The target, an ArpU family phage packaging/lysis transcriptional regulator from Dellaglioa algida: MLLDKLDETATKQNAIHVLKSYPRYKRIANRSILHLQSPAMNGMPRSDSGENNEEIKIVNKVNAETIVVTINNCIESVAGVENRMMLENKYIHDFPDYELEAALKISPSTRKRILKQALLMFAEAYPLEELLVFC

The starting binder, a nanobody: QVQLQESGGGLVQPGGSLRLSCAASGDISNFYITGWYRQSPGKQRELVATIFKSGFAAHVYSVKGRFTISRENAKNAWYLQMNSLKPEDTGVYYCHAVDKNLDESWGQGTQVTVSS

This is the structural model for those sequences.
Amino acid sequence: MLLDKLDETATKQNAIHVLKSYPRYKRIANRSILHLQSPAMNGMPRSDSGENNEEIKIVNKVNAETIVVTINNCIESVAGVENRMMLENKYIHDFPDYELEAALKISPSTRKRILKQALLMFAEAYPLEELLVFC
Amino acid sequence: QVQLQESGGGLVQPGGSLRLSCAASGDISNFYITGWYRQSPGKQRELVATIFKSGFAAHVYSVKGRFTISRENAKNAWYLQMNSLKPEDTGVYYCHAVDKNLDESWGQGTQVTVSS
Repeated sequence: MLLDKLDETATKQNAIHVLKSYPRYKRIANRSILHLQSPAMNGMPRSDSGENNEEIKIVNKVNAETIVVTINNCIESVAGVENRMMLENKYIHDFPDYELEAALKISPSTRKRILKQALLMFAEAYPLEELLVFC
Repeated sequence: QVQLQESGGGLVQPGGSLRLSCAASGDISNFYITGWYRQSPGKQRELVATIFKSGFAAHVYSVKGRFTISRENAKNAWYLQMNSLKPEDTGVYYCHAVDKNLDESWGQGTQVTVSS
């Protein structure tokens, strides 16, 4: 089988979309109102008006706690301390880029390079949906 | 319909170990997500660990380093090795699965009690 060329821009954007959802799911998980108190309620039919209905159904059946834990563990599986620290500080702790550059003593170009590499590695490891896009 | 059955629960002293098993009545190759939840008295059911069809495992922070989830597709089973047990780990443990059609399956639960 020939390997298709990876669309790095689209792959990174998919990883960013997942990572940017972390604060929302963390808040939901902490409120406990979306816990699986009744598994039967998670299977109820409903009318959806948005696209990506299959993705929406997966997210709706996997509670916010599972998503939070999966994102954290996926970040920890990324190779390289600098890559893991970049993802954790930017998306888990919500540090702005200038604070990351100052704290890590790196240039903006170095931050962008590390972040790109870390996002691609995250996309390779993420198990809840396919983030890799090929040309 | 695949049915899930837990085993391996019981009473253990703090610092002890238990191994939970979840046996499925059929082929689990369709299960995209397999995992363990627990419910302590007076609390809501919470995720403990999950393992995906790919073999990727994720554990909640409170059990990381002490618990290890694993999965054997050929035996239609997944497991939770629980070491260094604490009284706060006491609860009913449920195995859980989500198939490719997004249908959930739950086991009946097995009691784990950690007390001196």

Residues are numbered sequentially along each chain, not by an antibody scheme. The site centers on a helical stretch of the target, including E65, T66, V69, T70, N73, C74 and E76, together with loop residues P127 and L128. The nanobody meets it mainly through CDR2 and the framework. All structures and outcomes here are computed, so they are plausible estimates rather than measurements.

## Step 1: Position 50

The binder's T50, in CDR2, only grazes target T70. What does T50→V do?

The swap is predicted to be beneficial and is kept. V50 packs against target T66. Valine has a methyl where threonine has a hydroxyl, which probably suits the nonpolar part of T66.

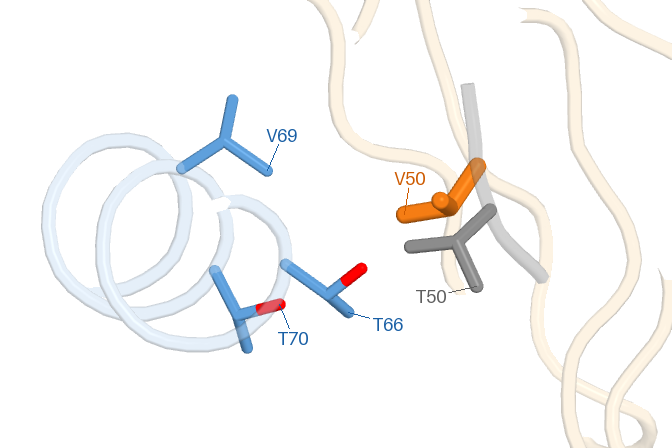
T50→V, with the old side chain gray, the new one orange, and target T66, V69 and T70 blue. The close-ups each come from a single predicted structure, whose polar contacts are dashed; some don't hold up in repeat predictions, and the text doesn't count them.

## Step 2: Position 104

In CDR3, E104 makes marginal contact with target K61. How does E104→Q fare?

It is superior by the score and carries forward. The binder shifts, leaving Q104 brushing target V62 and N63, while framework Q44 gains a hydrogen bond to the backbone of target R31. The benefit may come from this repositioning as much as from removing the charge.

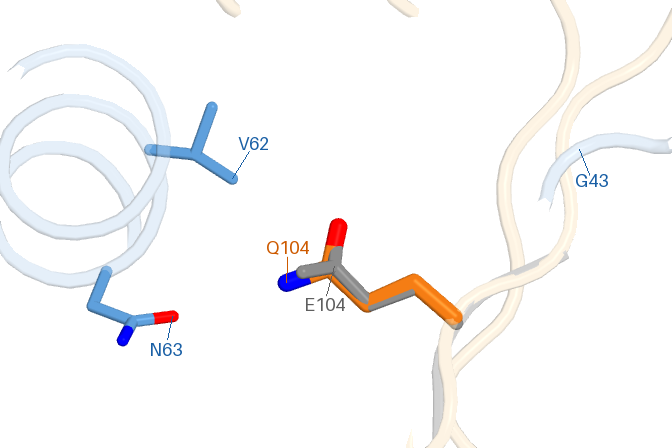
E104→Q near target G43, V62 and N63, with the old binder laid onto the new pose.

## Step 3: Position 32

CDR1's Y32 starts out touching target P127 and L128, but by now has no consistent contact. What follows from Y32→V?

Binding becomes far less likely, by the model, and Y32 stays. The variant cannot be placed reliably on the target, a result the contacts do not explain.

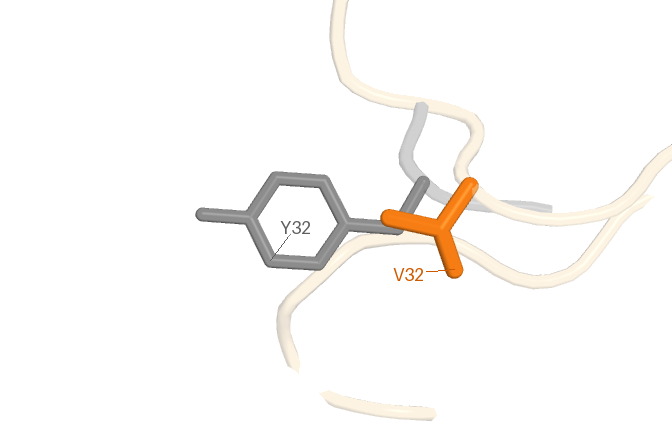
Y32→V, with no target residue close enough to be drawn.

## Step 4: Positions 56 and 105

F56 in CDR2 lies against target N73, C74 and P127, while S105 in CDR3 has no regular partner. What happens with F56→I and S105→N together?

The pair is predicted to be strongly deleterious and is dropped. No convincing complex emerges. Losing the flat aromatic ring is a plausible cause, but neither swap is tested alone.

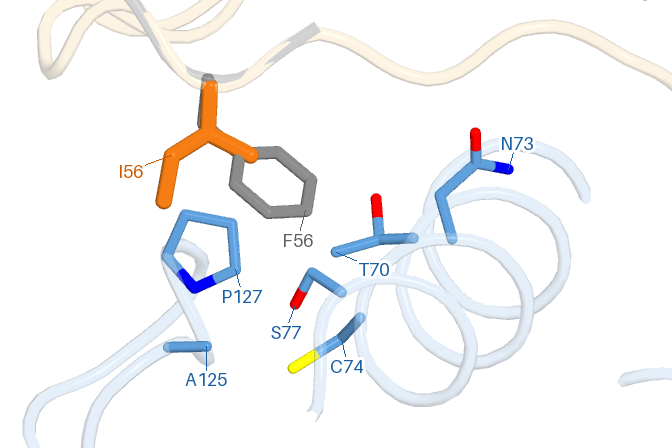
F56→I near target N73, C74 and P127, with the variant laid onto the earlier pose.

## Step 5: Position 52

CDR2's F52 rests on target T70, P127 and L128. How does F52→Y compare?

By the model, this variant is more likely to bind, and it becomes the best design so far. Y52 keeps those contacts and adds a hydrogen bond to T70. Tyrosine seems to suit a spot where a polar partner borders a hydrophobic patch.

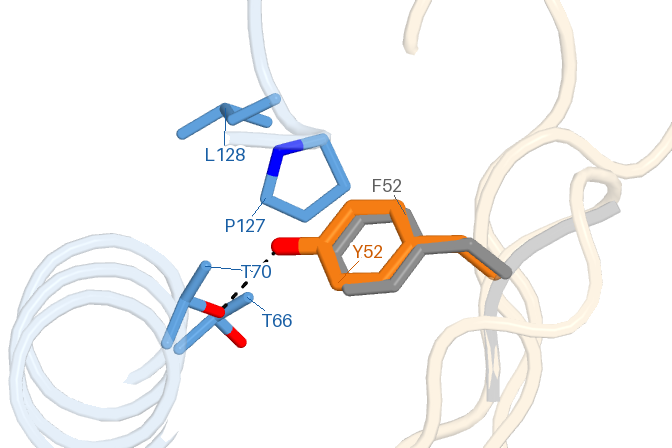
F52→Y beside target T66, T70, P127 and L128.

## Step 6: Position 52

The binder's Y52 now hydrogen-bonds to target T70 and covers P127 and L128. What is the effect of Y52→V?

The result is far inferior by the score, so tyrosine remains. The binder's placement becomes uncertain, probably because valine is too short to span the patch and has no hydroxyl for T70.

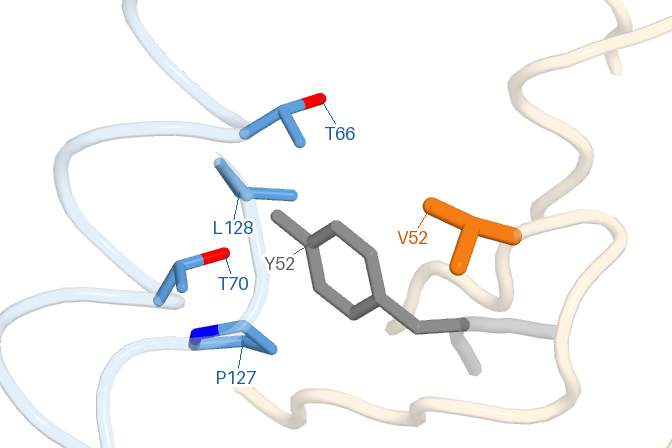
Y52→V beside target T66, T70, P127 and L128.

## Step 7: Positions 50 and 56

The binder's V50 now lightly touches target T66, V69 and T70, and its F56 sits on N73, C74 and P127. What comes of combining V50→I with F56→W?

The combination is much less likely to bind, by the model, and is set aside. It yields no dependable pose. Both side chains grow, so crowding is possible, though this step cannot assign it to either.

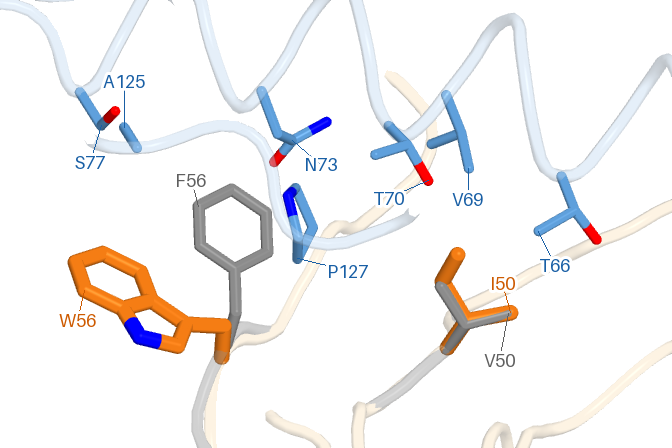
V50→I and F56→W near target T66, V69, T70, N73 and P127, laid onto the earlier pose.

## Step 8: Position 52

What does Y52→I do at the binder position that packs against target T70, P127 and L128 and hydrogen-bonds to T70?

A strongly deleterious effect is predicted, and Y52 is retained. The model finds no trustworthy arrangement. Isoleucine, like valine, is branched and nonpolar, which suggests that hydrophobicity cannot replace the ring's reach and shape.

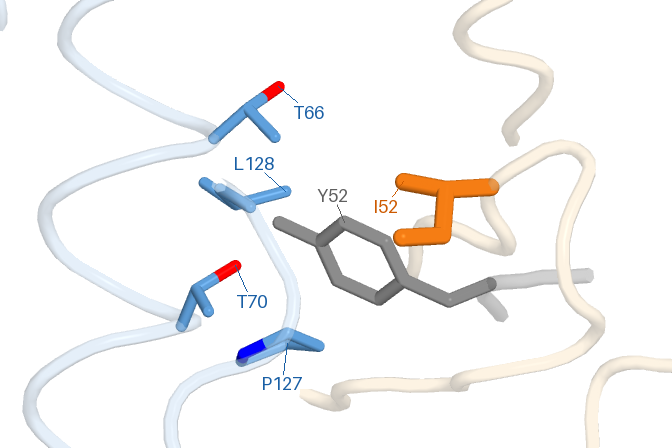
Y52→I beside target T66, T70, P127 and L128.

## Step 9: Position 33

I33 in CDR1 leans on target T66. How does I33→F turn out?

By the score it is inferior to the best design so far, and I33 stays. F33 still touches T66, and binder Q44 gains packing with the target's S32 and I33. These contacts do not account for the decline, though the larger ring may fit less comfortably.

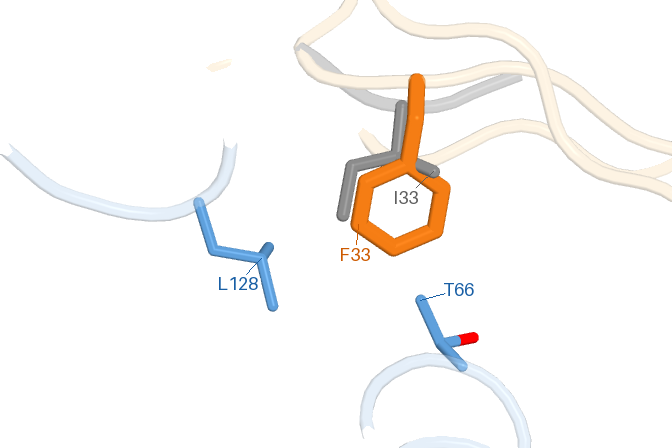
I33→F near target T66 and L128.

## Step 10: Position 56

The binder's F56 contacts target N73, C74 and P127. What if F56→Y adds a hydroxyl to its ring?

The model makes binding far less likely, and the swap is discarded. The complex is no longer predicted with confidence. Unlike at position 52, the hydroxyl may find neither room nor a partner.

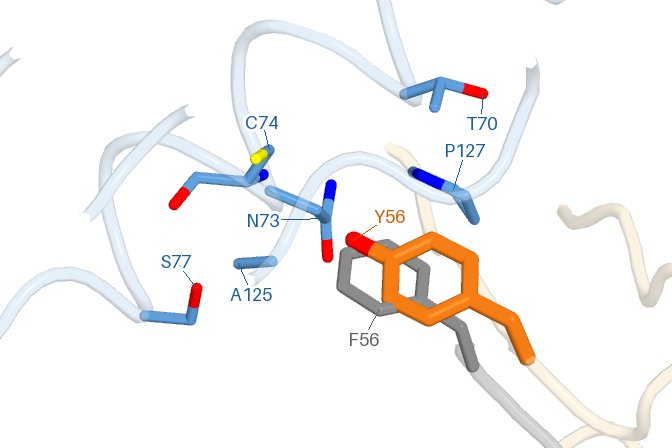
F56→Y among target N73, C74, S77, A125 and P127.

## Step 11: Position 56

How does F56→W alone fare, replacing the binder ring that meets target N73, C74 and P127?

It is far inferior by the score and is not kept. No reliable pose appears, perhaps because tryptophan is too bulky. This swap is enough to explain step 7, while the effect of V50→I remains unknown.

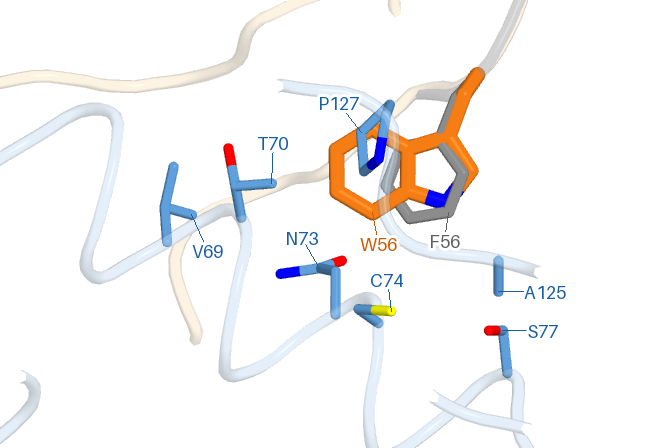
F56→W near target V69, N73, C74 and P127, laid onto the earlier pose.

## Step 12: Positions 102 and 104

In CDR3, L102 now lacks a lasting contact, and Q104 hydrogen-bonds to target N63. What do L102→R and Q104→M do together?

They are predicted to be beneficial, and both carry forward. M104 trades the hydrogen bond for packing against target V59 and V62, while R102 finds no consistent partner. Flexible, nonpolar methionine plausibly suits the valines, and arginine may suit an exposed position, but their contributions cannot be separated.

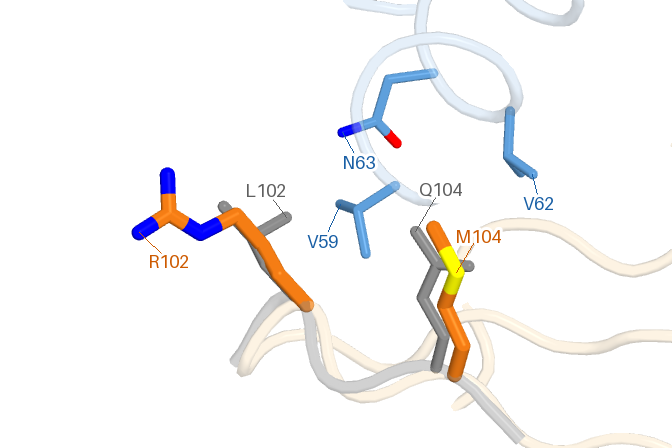
L102→R and Q104→M, with target V59, V62 and N63.

## Step 13: Position 56

In the updated binder, F56 still rests against target N73, C74 and P127. What does F56→N bring?

This variant is much less likely to bind, by the model, so F56 stays. Its position on the target is unresolved. A small polar amide probably cannot supply the ring's broad packing surface.

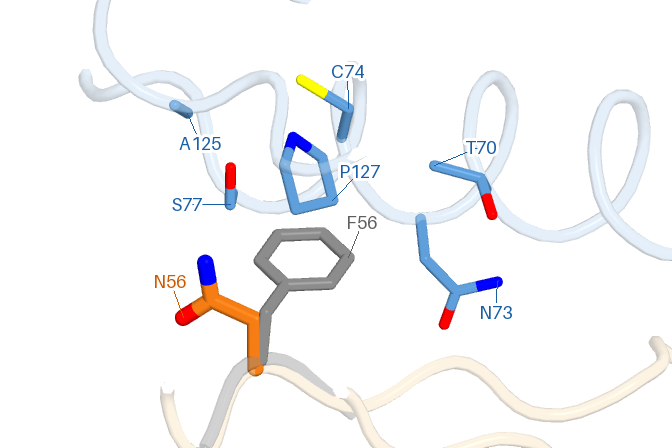
F56→N near target N73, C74 and P127, laid onto the earlier pose.

## Step 14: Position 56

With CDR3 changed and binder F56 on the same target N73, C74 and P127, how does F56→W fare now?

The swap is predicted to be strongly deleterious and is again dropped. This time W56 is placed against target T70, N73, C74 and P127, but binder Y52 loses its packing with T70. The larger ring may be intruding on its neighbor.

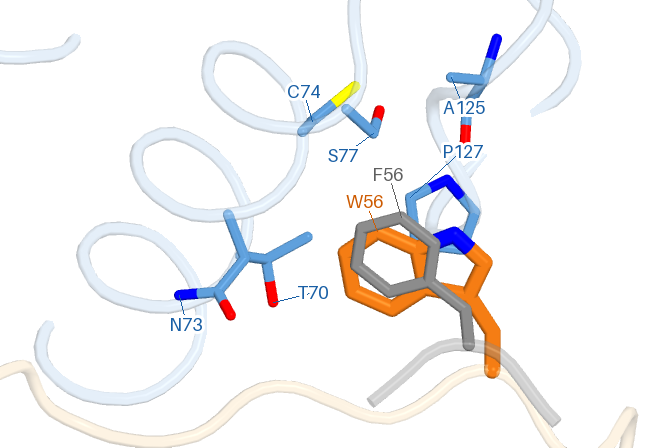
F56→W among target T70, N73, C74 and P127.

## Step 15: Position 56

What happens when F56→S replaces the binder's ring beside target N73, C74 and P127?

By the score, the variant is far inferior, and the best design so far stands. The model settles on no clear complex, likely because serine leaves most of the ring's space empty.

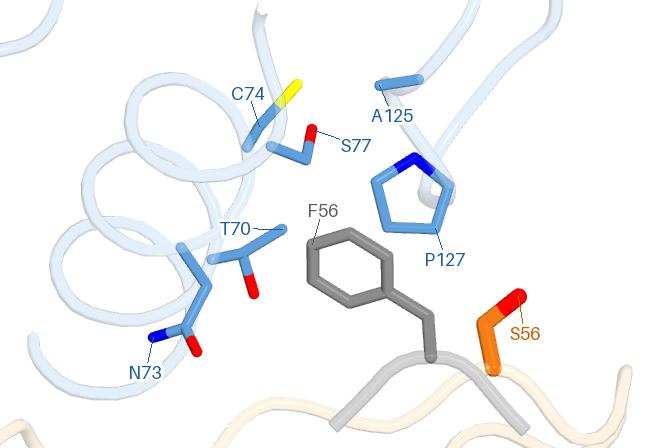
F56→S among target T70, N73, C74 and P127.

## The resulting design

The best design overall comes from step 12: QVQLQESGGGLVQPGGSLRLSCAASGDISNFYITGWYRQSPGKQRELVAVIYKSGFAAHVYSVKGRFTISRENAKNAWYLQMNSLKPEDTGVYYCHAVDKNRDMSWGQGTQVTVSS

It carries T50→V, F52→Y, L102→R and E104→M, the last by way of glutamine. It is far superior to the start by the score, and its interface is predicted with confidence.

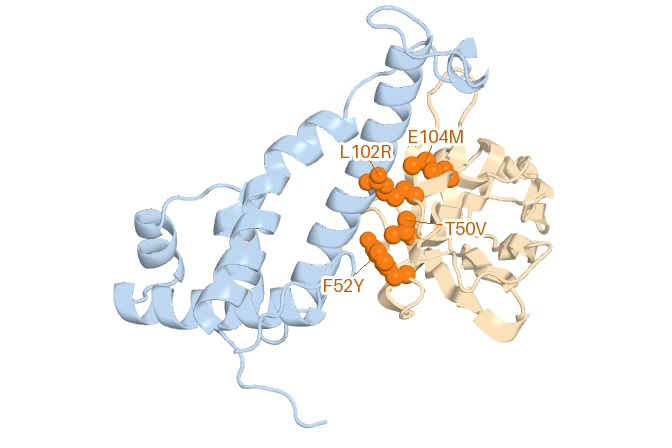
The final complex, with the target pale blue, the binder pale orange, and side chains that differ from the start as orange spheres.

## What this target wants

The predictions favor a pair of CDR2 aromatics around target P127. Binder position 52 does best with tyrosine, which also covers L128 and hydrogen-bonds to T70. At position 56, against target N73 and C74, phenylalanine outperforms every replacement tried.

Around this core, they favor moderately sized nonpolar side chains: binder I33 and V50 near target T66, and M104, tested only alongside R102, on target V59 and V62. Untested binder positions complete the modelled interface. L47 and A58 flank target V69, the H59 backbone bonds to target N73, K64 forms a salt bridge with target E76, and Q44 meets the target loop at S32, I33 and L36.

The predictions argue against larger, smaller or more polar residues at binder position 56, branched aliphatic ones at 52, phenylalanine at 33, and valine at 32, even though Y32 has no consistent target contact.